Q: The target is profilin from a flowering plant (Mesangiospermae).

Target sequence: MSWQTYVDDHLMCEIEGNHLSAAAIIGQDGSVWAQSATFPQLKPEEVTGIVRDFDEPGTLAPTGLYLGGTKYMVIQGEPGAVIRGKKGPGGVTVKKTTLALLIGIYDEPMTPGQCNMIVERLGDYLVEQGL

Starting minibinder: MSRLLRILAKGPERFSPRERRFLVRHAAELHAEVAAYARRAIARATPNDRGPIRAMADLLEEYSERVRRGDRKLARKRLRAGWFLLQLVLQYE

A: None of these binders has been made or tested, so every structure and binding effect is a prediction.

Q: What happens when the binder takes H26→N, P52→R, E62→R and E93→D?

A: The modelled interaction gets much weaker, and no reliable binding pose emerges. Of these positions, only P52 in helix 3 starts in steady contact, resting against the target's W3 and W33. A long, charged arginine may fit poorly beside those rings, though the other mutations could share the blame.

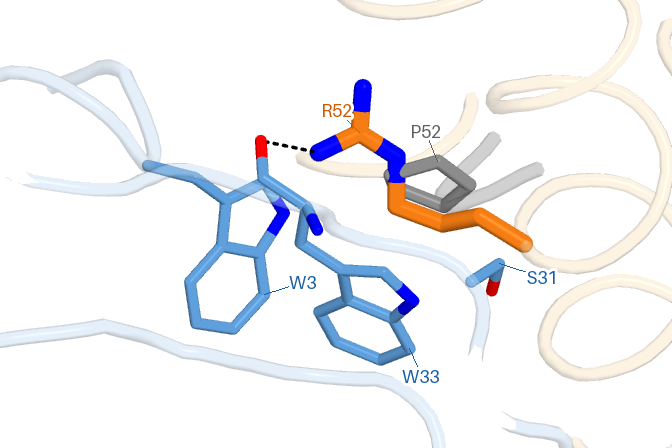
P52→R beside target W3, S31 and W33, with the old side chain in gray, the new one in orange and target residues in blue. Throughout, dashed lines are the polar contacts of just the one model drawn; the text counts only contacts that most of the models share.

Q: What about G51→P alone, on the starting design?

A: It is predicted to strengthen binding greatly, and this mutant becomes the running best. The glycine in helix 3 has no steady partner, whereas proline lies against the target's S31, although binder M56 loses contact with target L131. The proline ring probably helps by adding surface against the target's strand and restricting a flexible stretch of backbone.

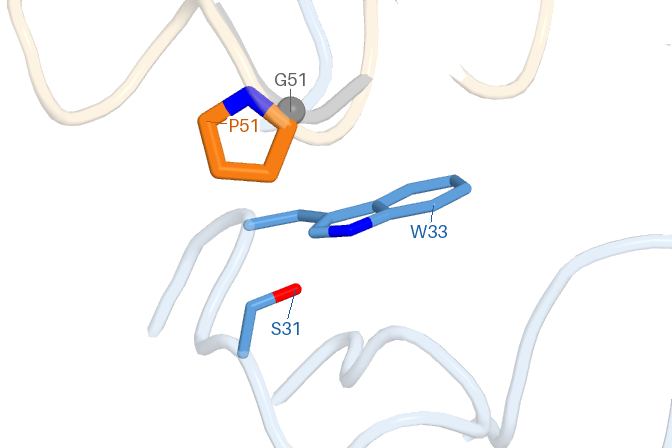
G51→P with target S31 and W33.

Q: With P51 in place, how do P52→M, M56→V, L59→Y and R78→L fare?

A: This is a far poorer predicted binder, with no dependable placement on the target. In the running best, binder P52, M56 and L59 cover a largely nonpolar patch formed by target W3, W33, T98 and L99, while binder R78 hydrogen-bonds to the backbone of target E128. Leucine's side chain cannot make that bond, and the other mutations reshape the face of helix 3, but their effects cannot be separated.

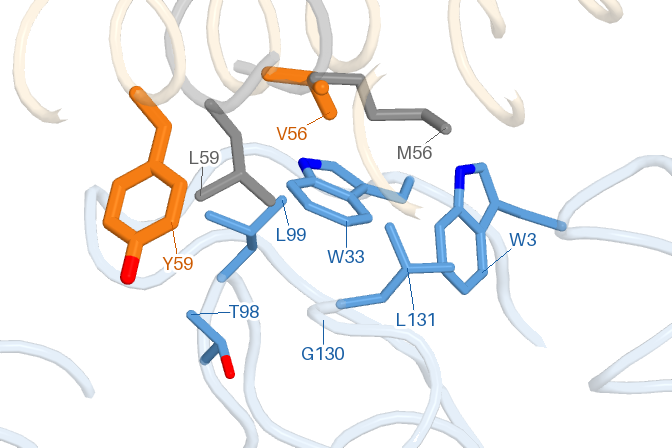
L59→Y and M56→V among target W3, W33, T98, L99, G130 and L131.

Q: And R78→K with A81→I, both in helix 4?

A: The pair is expected to reduce affinity sharply. Lysine keeps the bond to the target's E128 backbone but gives up arginine's contacts with Q129 and G130. Isoleucine now touches those residues as well as target L131, alanine's partner. Binder M56 shifts from target L99 to L131, and binder Y63 no longer rests on target G130. The branched isoleucine may crowd the target's tail, though the lysine could also be costly.

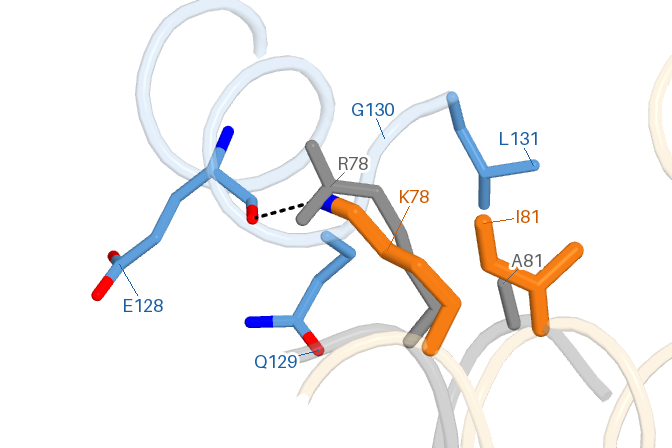
R78→K and A81→I beside target E128, Q129, G130 and L131.

Q: What do L59→V and A81→W do together?

A: They are predicted to weaken binding greatly. Tryptophan reaches target Y6, Y125, L126, Q129 and L131, and hydrogen-bonds to Q129. However, valine keeps target L99 while losing T98, and binder Y63 and F84 lose their packing against target G130 and L131, respectively. A large side chain can gather new contacts while, it seems, displacing useful ones nearby.

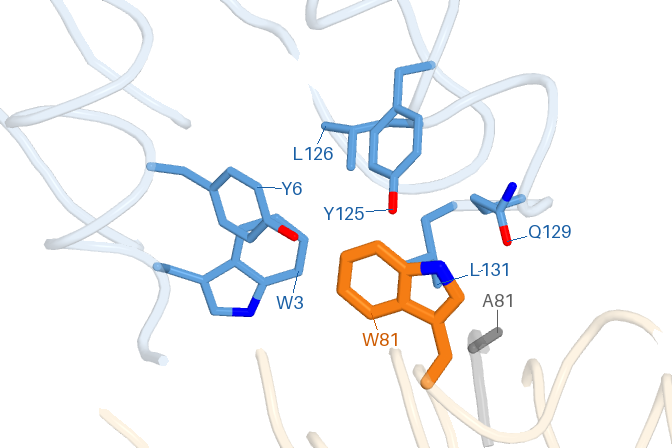
A81→W among target W3, Y6, Y125, L126, Q129 and L131.

Q: How does A81→E behave by itself?

A: The modelled interaction gets far weaker. Glutamate meets target Q129 and G130 in place of L131. Binder R80 gains a hydrogen bond to target Q129, but binder Y63 loses both its bond and its packing at target G130, and binder M56 leaves target W3. Since isoleucine, tryptophan and glutamate all appear in poorer mutants, position 81 probably has room only for something small.

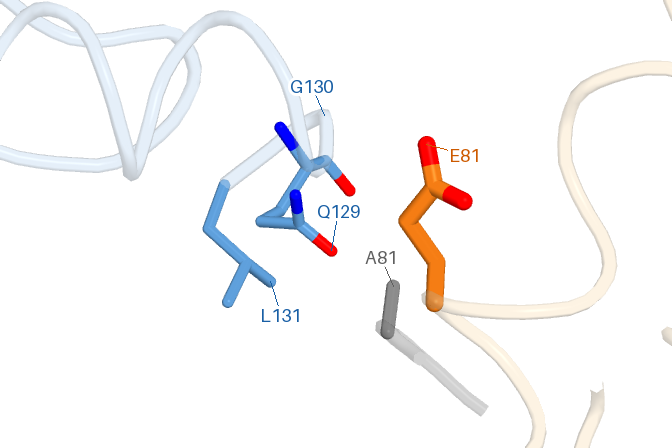
A81→E with target Q129, G130 and L131.

Q: What comes of R20→I, M56→L, Y63→F and F84→A?

A: Expected affinity falls steeply, and the pose becomes too uncertain to read. In the running best, binder F84 sits among target M1, S2, W3, Y6 and L131, bridging the two ends of the target chain. Alanine removes that ring, and phenylalanine at 63 lacks the hydroxyl for bonding to target G130. Both are plausible causes, as is the change at M56, while binder R20 has no steady contact to lose.

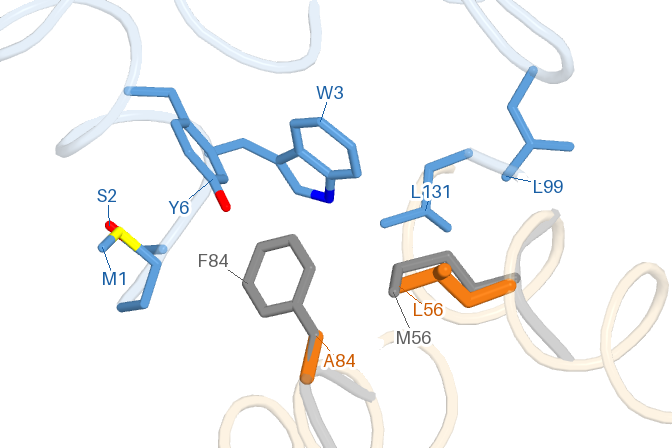
F84→A and M56→L, overlaid on the earlier design's pose, with target M1, S2, W3, Y6, L99 and L131.

Q: Suppose the mutations are A55→T, Y63→H, R78→I and F84→D?

A: That mutant is a much poorer predicted binder and has no trustworthy pose. Every one of these positions is at the interface, including A55, which lies against target W33. Aspartate at 84 would put a charge in mostly nonpolar surroundings, where shedding water is costly, but no single mutation can be held responsible.

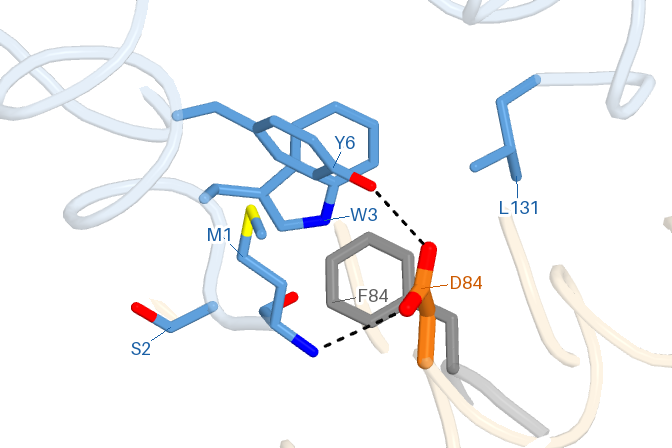
F84→D among target M1, S2, W3, Y6 and L131.

Q: What is the effect of L59→A with Q87→P?

A: Binding is predicted to weaken a great deal. Alanine still reaches target L99 but misses T98. Binder Q87 touches target M1 and hydrogen-bonds to its backbone, and proline does neither. Binder F84 also loses target M1 and S2, and binder A81 loses target L131. Lacking a backbone amide hydrogen, proline may distort helix 4 here, although the shortened side chain at 59 could matter too.

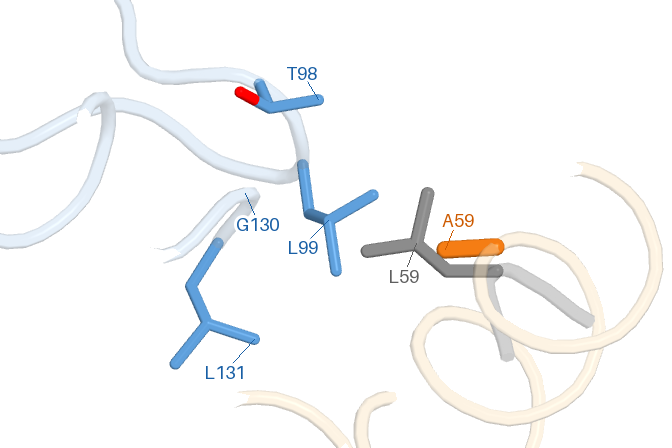
L59→A beside target T98, L99, G130 and L131.

Q: And the single mutation L88→H?

A: It is expected to reduce affinity. Histidine sits against target S2 just as leucine does, but binder F84, a turn away on helix 4, loses its own contact with S2. The more polar side chain may unsettle this edge, though the contacts offer only a thin explanation.

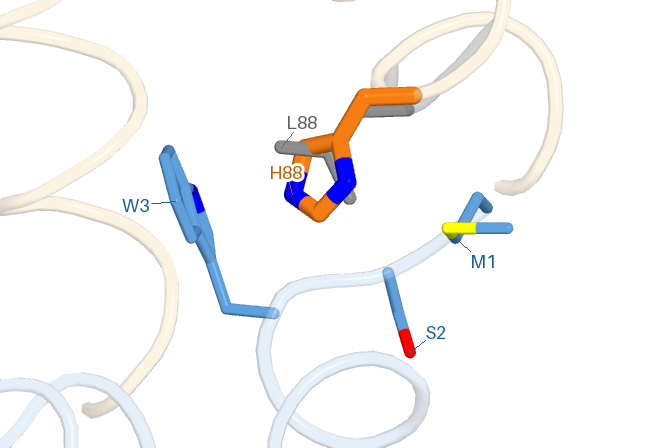
L88→H with target M1, S2 and W3.

Q: How does R80→S compare with the running best?

A: The modelled interaction gets weaker. Arginine hydrogen-bonds to target Y125 and leans on Q129, whereas the short serine touches and bonds to Q129 alone. Binder R78 also loses its bond to target E128 and its contact with Q129, and binder Y63 stops resting on target G130. Arginine's reach may help hold helix 4 in line with the target's last helix.

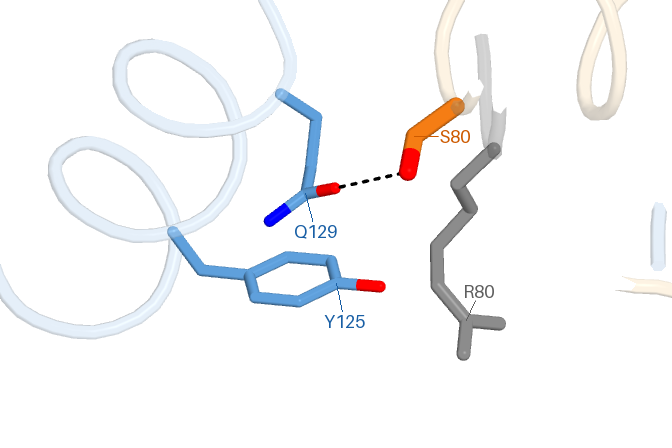
R80→S beside target Y125 and Q129.

Q: What does Y63→H do alone?

A: It makes a poorer predicted binder. Tyrosine lies against target G130 and hydrogen-bonds to its backbone, while histidine finds no lasting contact, probably because it is too short to span the gap. Binder L59 also slips off target T98, and a new contact between binder M56 and target L131 does not compensate.

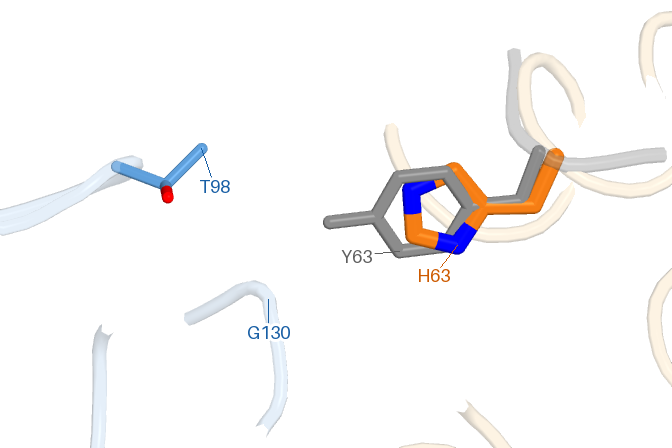
Y63→H with target T98 and G130.

Q: What about M56→F, in helix 3?

A: This is predicted to weaken binding substantially. Phenylalanine keeps methionine's partners, target W3 and L99, and adds W33 and L131, while binder F84 loses target S2. Those contacts hardly account for so large a drop. Perhaps flexible methionine adapts to a space that a rigid ring fills only with strain.

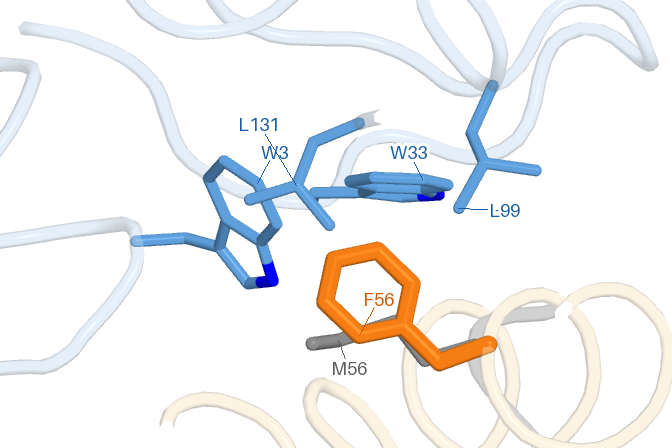
M56→F among target W3, W33, L99 and L131.

Q: How does helix 4 respond to R78→K, R80→M, F84→Y and L88→S?

A: The modelled interaction gets much weaker. Lysine retains only target G130, methionine cannot make arginine's bond to target Y125, and serine leaves target S2. The new tyrosine bonds to target Y125 and touches Q129, but gives up S2 and W3. Its hydroxyl may draw the ring out of place, though this mutant does not isolate that effect.

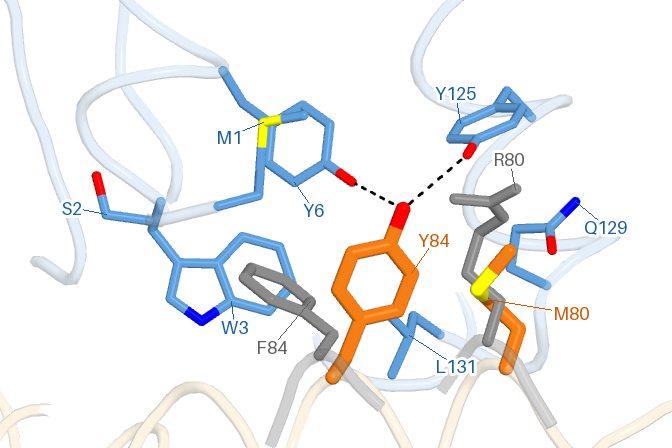
F84→Y and R80→M with target M1, S2, W3, Y6, Y125, Q129 and L131.

Q: What follows from A38→G, P52→A, Q91→R and E93→D?

A: Together they are expected to enhance affinity, and all four join the running best. Alanine at 52 keeps target W33 while releasing W3, and binder N48 now settles against W33 too. Binder R91 only grazes target M1 and S2, and positions 38 and 93 have no steady contact before or after. Replacing the second of two adjacent prolines may relax helix 3 against the target, but the credit belongs to the set.

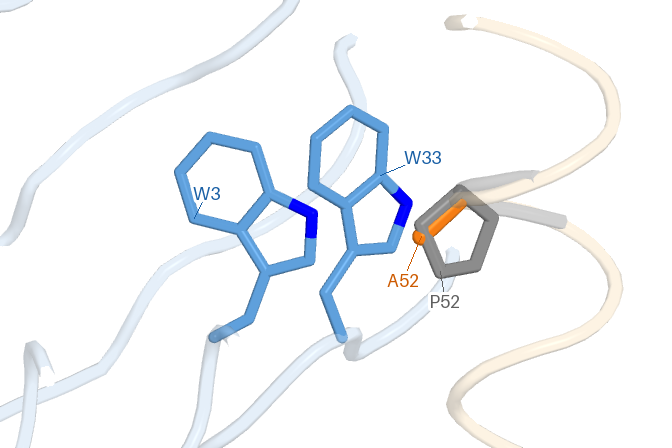
P52→A beside target W3 and W33.

Q: On that design, what do H31→F and G82→A do?

A: The modelled interaction gets stronger, so both are carried forward. Neither position, 31 in helix 2 or 82 in helix 4, steadily touches the target before or after, yet binder A55 gains a contact with target L99. The effect is presumably indirect: alanine favors a helix more than glycine does, and phenylalanine may improve the binder's internal packing.

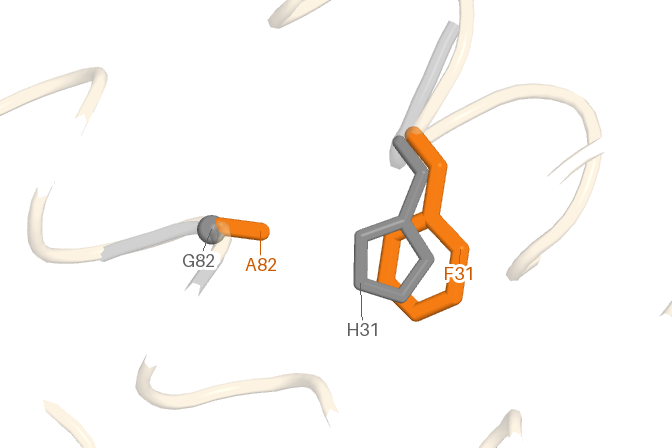
H31→F and G82→A, with no target residue near enough to be drawn.

Q: And L88→Y?

A: Predicted binding is about unchanged, so the running best keeps leucine. Tyrosine holds target S2 and extends to W3, and binder Q87 gains a bond to the backbone of target M1, but binder A55 loses target L99. The gains and the loss may roughly cancel.

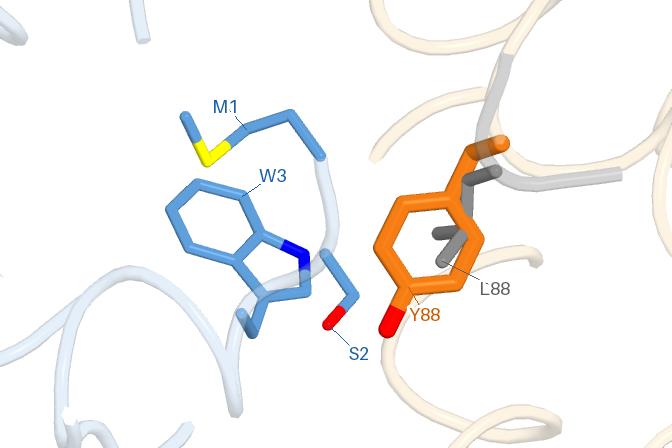
L88→Y with target M1, S2 and W3.

Q: Which design is best overall?

A: The one carrying H31→F, A38→G, G51→P, P52→A, G82→A, Q91→R and E93→D. It is a far better predicted binder than the start, with a confidently modelled interface.

Its sequence: MSRLLRILAKGPERFSPRERRFLVRHAAELFAEVAAYGRRAIARATPNDRPAIRAMADLLEEYSERVRRGDRKLARKRLRAAWFLLQLVLRYD

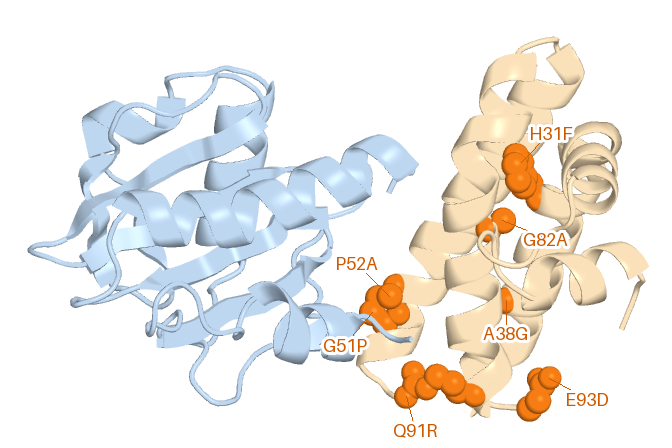
The whole final complex, with the target in pale blue, the binder in pale orange and side chains that differ from the start as orange spheres.

Q: What does this target want from a binder?

A: On binder helix 3, the predictions favor compact residues against the target's strand: P51 on target S31, the only gain traced to a single mutation, and A52 and A55, joined by N48, on target W33. Further along, they favor flexible M56 against target W3 and L99, nonpolar L59 against target T98, L99 and L131, and Y63 reaching the backbone of target G130.

On binder helix 4, they favor long arginines at 78 and 80 along target Y125 to G130, a small A81 against target L131, and aromatic F84 between the target's chain ends. Position 88 accepts leucine or tyrosine, while histidine fares worse. Changes away from the interface may also help by steadying the fold.

The predictions argue against bulk or charge at binder position 81, phenylalanine at 56 and shorter side chains at 63 or 80. Less certainly, because other mutations accompany them, they disfavor replacing L59, R78 or F84, or placing proline at 87. Extra contacts alone do not make a better predicted binder, especially when they displace existing ones.